Tuning a nanobody against a molybdopterin synthase sulfur carrier

The target is the sulfur carrier subunit of molybdopterin synthase from Bacillales, a small protein that delivers sulfur during molybdenum cofactor synthesis.

Target sequence: MITVQCFAHLREQLGQDQITVEKEKLTVKELLKELTDQYAIQTDSLMVAVNEEYAEPEDSVTKGDRVALIPPVSGG

The binder is a nanobody of 116 residues, starting as: QLQLVESGGGLVQAGGSLRLSCTASGSAQLMGWFRQGPGKEREFVAYILVKSGSTYYADSVKGRFTISRDNAKNTLYLQMNSLKSEDTAVYYCAAKRSPYDEELVWGKGTRVTVSS

This is the structural model for those sequences.
């Protein structure tokens, strides 16, 4: 399983800090699709961090990686 | 620590072009541009992920603006083409050192005025 940390409004929308994906390995792009399918999350403007670095759609995510969904930044 | 200094704003005719620059004093993982027009809230324009070079644009500027970065100069650019009066705003450089930072670091802004 892959554990995904939720921040900001996603945490409040989902009512939890973390969600799980029942996969051993995915690309970031595939992970976002799973989240859309499983949780009905709109992911168009979300960013993904893997192990505290911004990640690319083609980057791999595996069990043990720390994944975070980063909402788009607001102007303030 | 991290400081951002914008430059390149000015007065330009509609249909014209302008290039903004932002020099950073330190490392960032994400850099981008926001703008605030008269009587409006600050809005996102574009960002670039520093390591990969991947970019993202607001729909309102897609196809007209290009964000880029010179790694050697630690400088972010915004090439603005086909400018419209609606693009009139103060443009702010912004950055995050880490995805987990909750707040952006902001520059002081540079004014762009598009005249008809």
């Amino acid at each position: 399983m892959i554990t995904v940390q939720c921040f900001a409004h996603l945490r409040e929308q989902l009512g939890q800090d973390q969600i799980t994906v029942e996969k051993e390995k995915l690309t970031v792009k595939e992970l976002l699709k799973e989240l859309t399918d499983q949780y009905a999350i709109q992911t168009d403007s979300l960013m993904v961090a893997v192990n505290e670095e911004y990640a690319e759609p083609e980057d791999s995510v595996t069990k043990g990686d720390r994944v975070a969904l980063i909402p788009p930044v607001s102007g303030g | 620590q991290l400081q951002l200094v914008e430059s390149g704003g000015g007065l330009v005719q509609a249909g014209g072009s302008l290039r903004l620059s932002c020099t950073a004093s330190g490392s960032a993982q994400l850099m981008g541009w926001f703008r605030q027009g008269p009587g409006k809230e600050r809005e996102f324009v574009a960002y670039i992920l520093v390591k990969s070079g991947s970019t993202y644009y607001a729909d309102s500027v897609k196809g007209r603006f290009t964000i880029s970065r010179d790694n050697a100069k630690n400088t972010l650019y915004l090439q603005m083409n086909s400018l419209k009066s609606e693009d009139t705003a103060v443009y702010y450089c912004a950055a995050k050192r880490s995805p987990y930072d909750e707040e952006l670091v902001w520059g002081k802004g540079t004014r762009v005025t598009v005249s008809s």

The site takes in the target's strand residues Met47, Ala49, Ala68 and Ile70, an acidic loop from Glu52 to Glu56, Phe7 and Arg66 in other loops, and the tail from Val73 to Gly75. Numbering runs sequentially along each chain, without an antibody scheme.

Every structure and binding effect here is computed, and none is measured. Each trial alters the best design so far, called the reference, and is compared with it.

Q: What does L30R do to the starting design?

A: It makes binding much less likely, by the model. The binder's Leu30 rests against the target's Met47 and Tyr54, and with arginine there the nanobody has no reliable placement. A long, charged side chain probably fits poorly on those largely nonpolar surfaces.

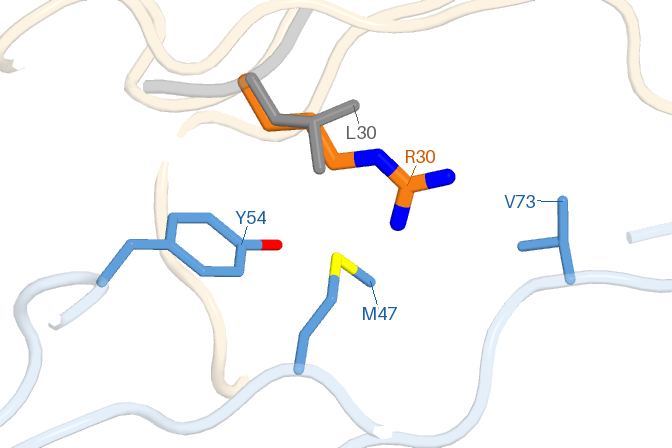
L30R is shown near Met47, Tyr54 and Val73, with the old side chain gray, the new one orange and these target residues blue. Throughout, dashed lines are the polar contacts of just the one model drawn; some don't hold up in repeat predictions, and the text doesn't count them.

Q: How does L30I/K96R/L104D fare?

A: By the model, this variant is far less likely to bind. Isoleucine reshapes the side chain facing the target's Met47 and Tyr54, arginine replaces a lysine that only grazes its Tyr54 and Ile70, and aspartate puts a charge where leucine meets its Val73. The predicted complex is too uncertain to show new contacts, and no single substitution can be blamed.

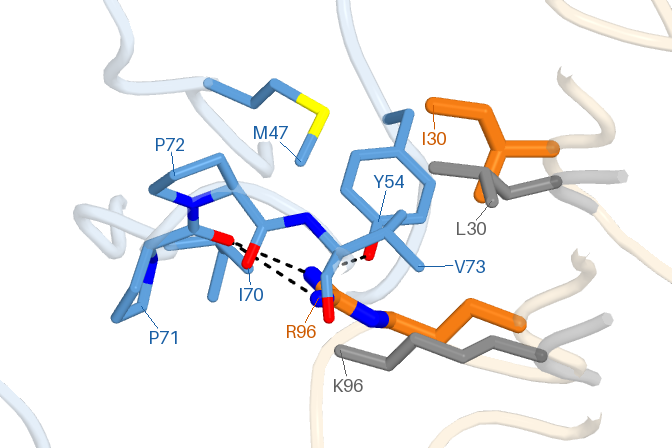
K96R and L30I appear with target Met47, Tyr54 and Ile70 through Val73.

Q: What happens with K51R/P99M/Y100V?

A: The predicted chance of binding falls sharply. In the reference, the binder's Lys51 forms a salt bridge with target Glu53. Its Pro99 nestles among target Ala49, Glu52, Glu53, Tyr54 and Ile70, while its Tyr100 covers target Phe7, Glu52, Ala68 and Ile70. Arginine keeps the charge, but the other substitutions reshape a closely fitted loop. That may be the cost, though there is no dependable structure to confirm it.

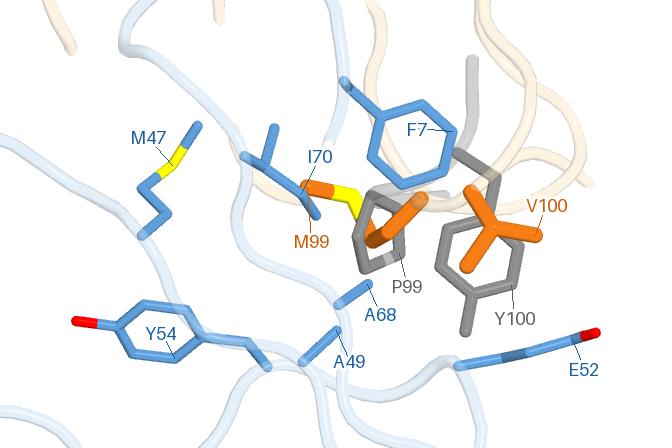
P99M and Y100V are drawn among target residues including Phe7, Ala49, Tyr54 and Ile70.

Q: What is the effect of S98Y?

A: The design is less likely to bind, according to the model. The binder's Ser98 only brushes target Glu52. A tyrosine ring may be too bulky for this spot, but the variant cannot be placed with confidence, so its contacts offer no explanation.

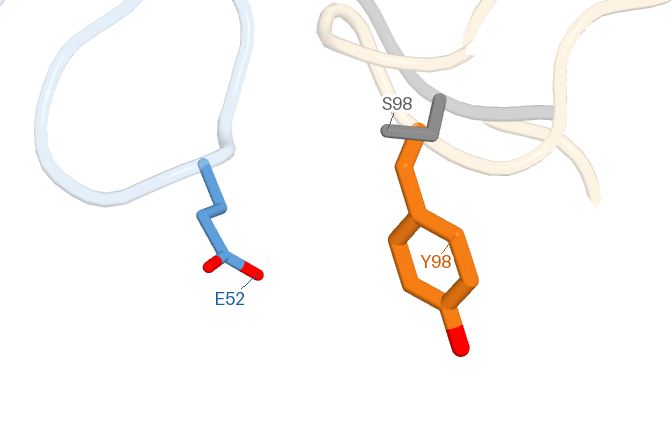
S98Y is shown beside target Glu52.

Q: What does P99I do on its own?

A: Binding becomes much less likely in the model. Proline's compact ring sits between the target's Ala49, Ile70 and acidic loop, and it also restrains the binder's backbone. Isoleucine is nonpolar too, yet yields no convincing complex, which suggests that shape or stiffness matters here.

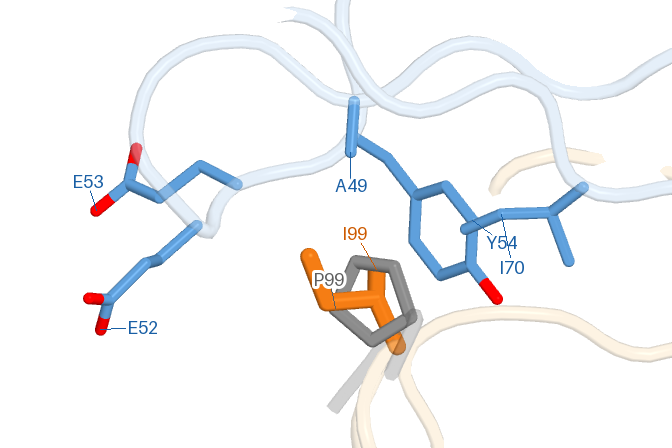
P99I appears with target Ala49, Glu52, Glu53, Tyr54 and Ile70.

Q: How does P99W compare with the reference?

A: The model finds it far less likely to bind. Tryptophan offers more surface than proline, but no clear binding arrangement emerges. As with isoleucine, a larger residue probably crowds the space by target Ala49 and Ile70 while loosening the binder's loop.

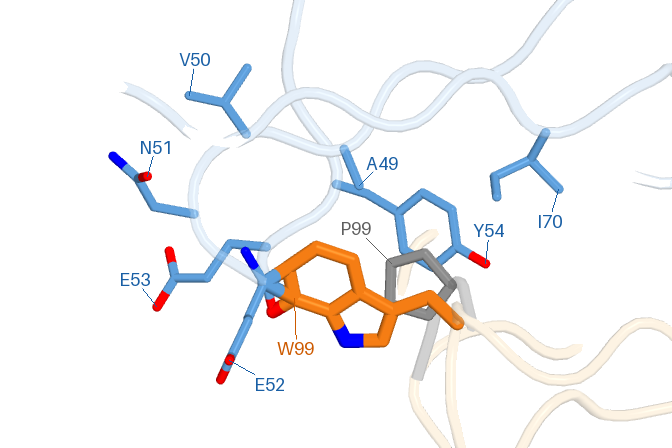
P99W is drawn with target Ala49 through Tyr54 and Ile70.

Q: What comes of L104M?

A: It is about as likely to bind as the reference, by the model. Methionine lies against target Val73 just as leucine does, so either nonpolar side chain seems to serve. The reference keeps Leu104.

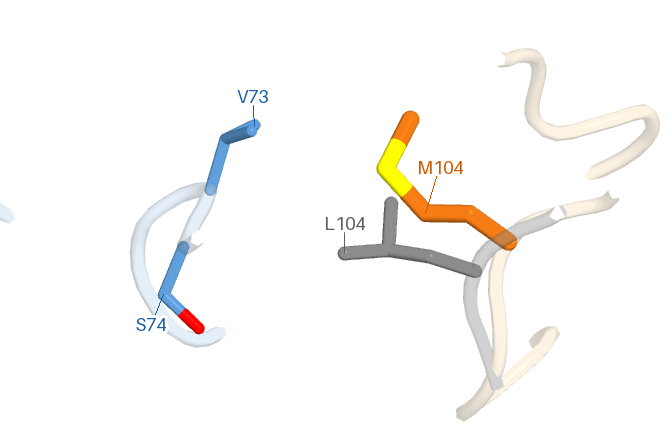
L104M is shown next to target Val73 and Ser74.

Q: Where does L30F/Y47K/S54E lead?

A: To a design predicted to be much less likely to bind. The binder's Leu30 and Tyr47 both lean on target Met47, and its Ser54 hydrogen bonds to target Glu56. The variant's placement is unresolved. Bulk and charge beside the methionine could hurt, as could one glutamate facing another, but the trial does not separate them.

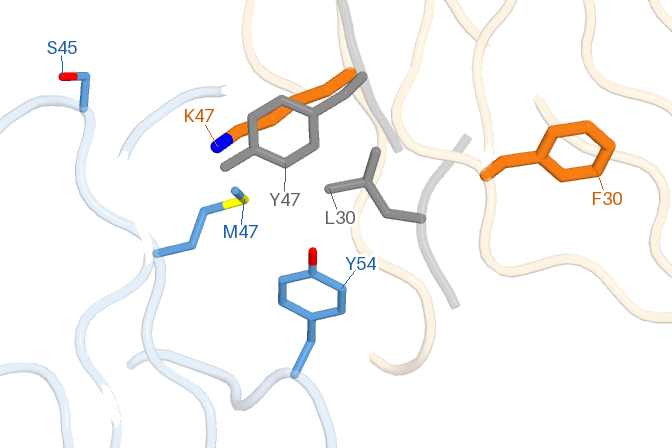
Y47K and L30F, with the variant laid onto the earlier design's pose, appear near target Ser45, Met47 and Tyr54.

Q: What about L49W/S54N/K96N?

A: Its computed likelihood of binding is far lower. Tryptophan enlarges the side chain resting on target Tyr54, one asparagine replaces the serine bonded to target Glu56, and the other removes a positive charge near the interface. Without a trustworthy complex, the cause stays open.

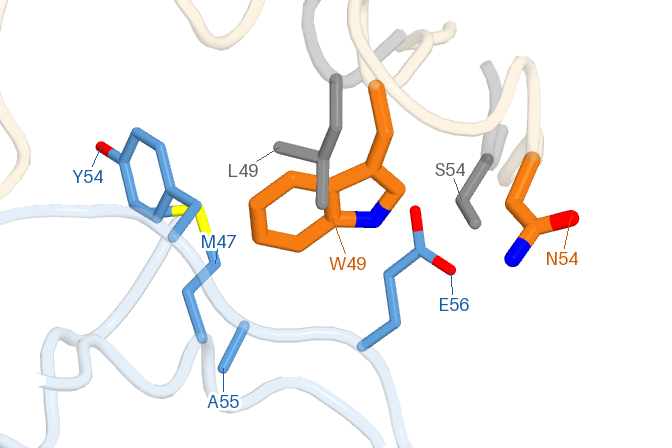
L49W and S54N are drawn with target Met47, Tyr54, Ala55 and Glu56.

Q: How does Q29K/L49K/S98N turn out?

A: It is more likely to bind, by the model, and becomes the reference. The binder's Lys49 keeps leucine's contact with target Tyr54, and adds packing against Met47, a hydrogen bond to the Ala55 backbone and a salt bridge with Glu56. Lysine plausibly suits this spot because its carbon chain can lie on nonpolar surface while its tip reaches an acid.

The binder's Lys29, like the glutamine before it, touches target Tyr54 and bonds to the Glu52 backbone. It loses the bond to the Tyr54 backbone but lies against Glu53 and forms a salt bridge with it, as the binder's Lys51 gives up its own. Binder Asn98 still only skims target Glu52, while binder Tyr100 gains contact with target Ala49 and a hydrogen bond to the Glu52 backbone. The gain belongs to the substitutions as a group, and all three carry forward.

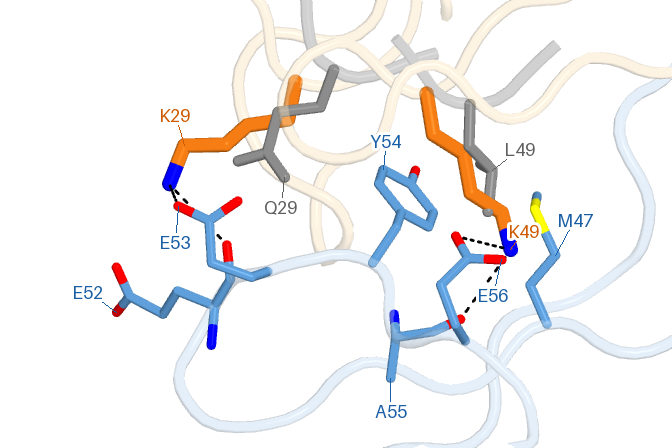
Q29K and L49K appear with target Met47 and Glu52 through Glu56.

Q: What does K49N do to this reference?

A: The model rates it less likely to bind. Asparagine makes a hydrogen bond to target Glu56 in place of the salt bridge, and loses the contacts with target Met47, Tyr54 and Ala55. This isolates position 49 and suggests that lysine's reach and charge are useful there.

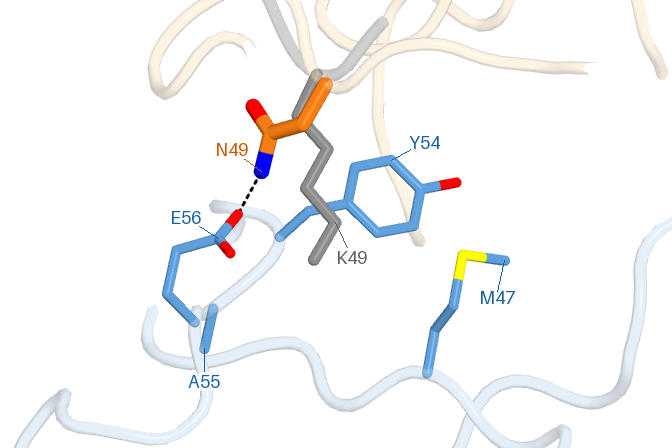
K49N is shown with target Met47, Tyr54, Ala55 and Glu56.

Q: What follows from K29R/K49R/P99Y?

A: Binding is far less likely, as computed. The arginines keep the positive charges facing the target's acidic loop, while tyrosine replaces the proline beside target Ala49 and Tyr54. No credible complex results. The earlier single substitutions make the loss of proline a reasonable suspect, but the arginines are not tested alone.

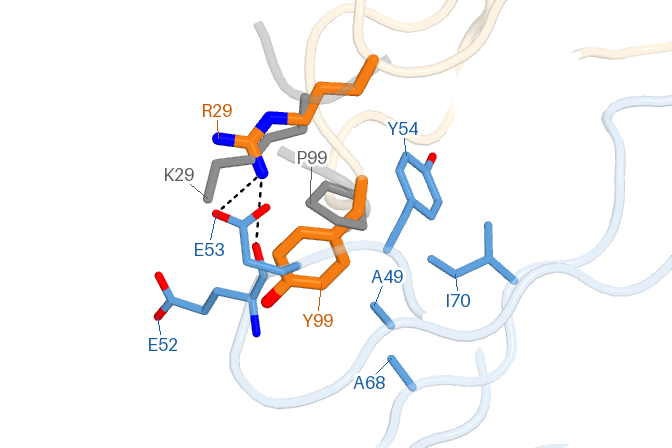
P99Y and K29R are drawn near target Ala49, Glu52 through Tyr54, Ala68 and Ile70.

Q: What happens with Y100E?

A: The design is much more likely to bind, by the model, and takes over as the reference. Glutamate keeps tyrosine's contacts with target Phe7 and Ala68, gives up those with Ala49 and Glu52, and forms a salt bridge with target Arg66. Elsewhere, the binder's Lys29 loses its packing and salt bridge with target Glu53. The new charge pair probably outweighs these losses: the site is acidic along one loop, but here it presents a positive residue.

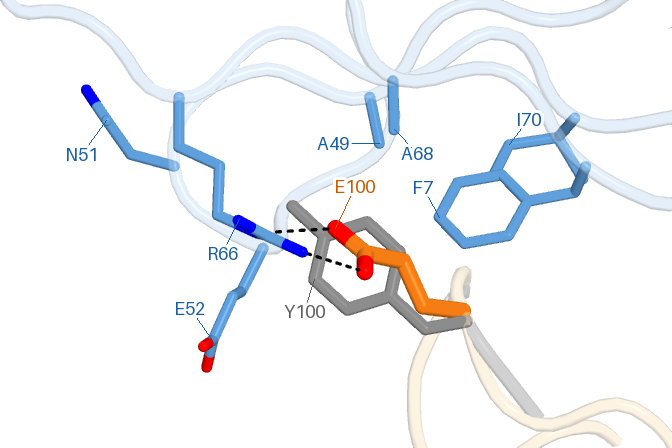
Y100E appears among target residues including Phe7, Glu52, Arg66 and Ala68.

Q: How does Y47M/S52K/S54N fare?

A: In the model, it is less likely to bind. The new methionine still touches target Met47. The binder's Ser52 and Ser54 both hydrogen bond to target Glu56 in the reference, whereas Lys52 pairs with target Asp59 and Asn54 merely rests against Glu56. Binder Tyr56 picks up a hydrogen bond to that glutamate, and binder Lys29 regains its salt bridge with target Glu53. Losing the serines' bonds or the aromatic ring may cost more than these additions return.

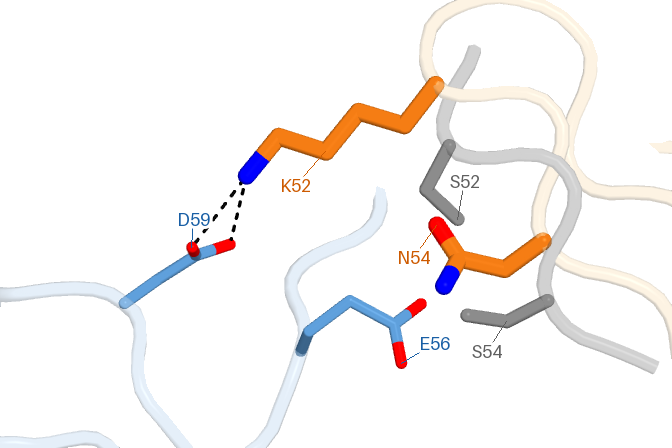
S52K and S54N are shown with target Glu56 and Asp59.

Q: What is the effect of Y47T?

A: The modelled likelihood of binding drops steeply. The binder's Tyr47 lies against target Met47, while threonine, apparently too short, holds no lasting contact with the target. Binder Lys51 also leaves target Glu53. Binder Lys29 recovers its packing and salt bridge there, which evidently does not compensate.

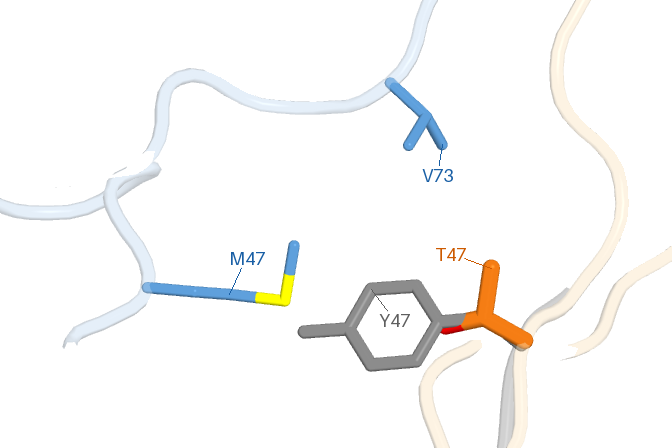
Y47T is drawn with target Met47 and Val73.

Q: What comes of K29L/K49N/E100F?

A: It is far less likely to bind, the model predicts. The trial removes the lysine bonded to the target's Glu52 backbone, along with the charged partners of target Glu56 and Arg66, and leaves the nanobody's position uncertain. The result fits the earlier trials at positions 49 and 100, though each substitution's share is unknown.

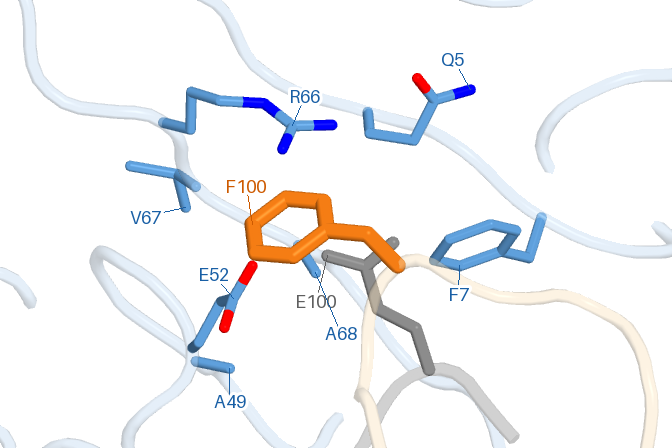
E100F appears among target residues including Phe7, Glu52, Arg66 and Ala68.

The best design overall is Q29K/L49K/S98N/Y100E. By the model it is much more likely to bind than the starting nanobody, and its interface is predicted with moderate confidence.

Final sequence: QLQLVESGGGLVQAGGSLRLSCTASGSAKLMGWFRQGPGKEREFVAYIKVKSGSTYYADSVKGRFTISRDNAKNTLYLQMNSLKSEDTAVYYCAAKRNPEDEELVWGKGTRVTVSS

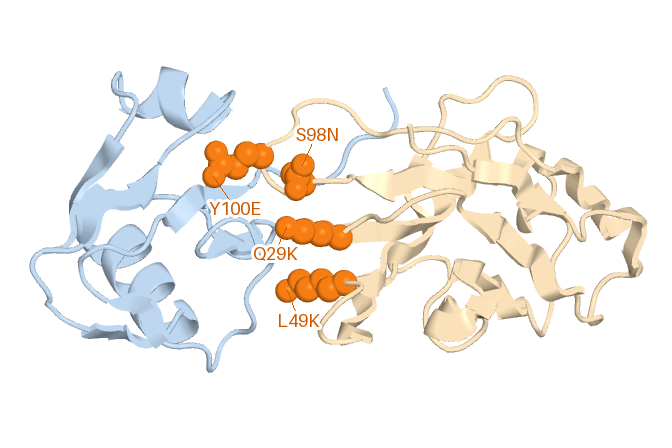
The whole final complex is shown with the target pale blue, the binder pale orange and the side chains that differ from the start as orange spheres.

For this target, the predictions favor charges matched to their local partners. The clearest cases are a glutamate at binder position 100, facing target Arg66, and a lysine at 49, reaching across target Met47 and Tyr54 to Glu56. Binder Lys29 and Asn98 are never tested alone, and the best design does without a salt bridge from Lys29 to target Glu53. Small hydrogen bond donors at binder positions 52 and 54 appear to suit target Glu56, though that evidence comes from combined substitutions.

The predictions also favor keeping the nonpolar fit: proline at 99 against target Ala49 and Ile70, and leucine at 30 and tyrosine at 47 around target Met47. Leucine or methionine serves at 104, while the binder's Phe34, Arg42 and Trp106 meet the target's tail and remain untested. The changes to avoid, by the model, are a bulkier residue at 99, arginine at 30, a short side chain such as threonine at 47 and, less severely, asparagine at 49 or tyrosine at 98.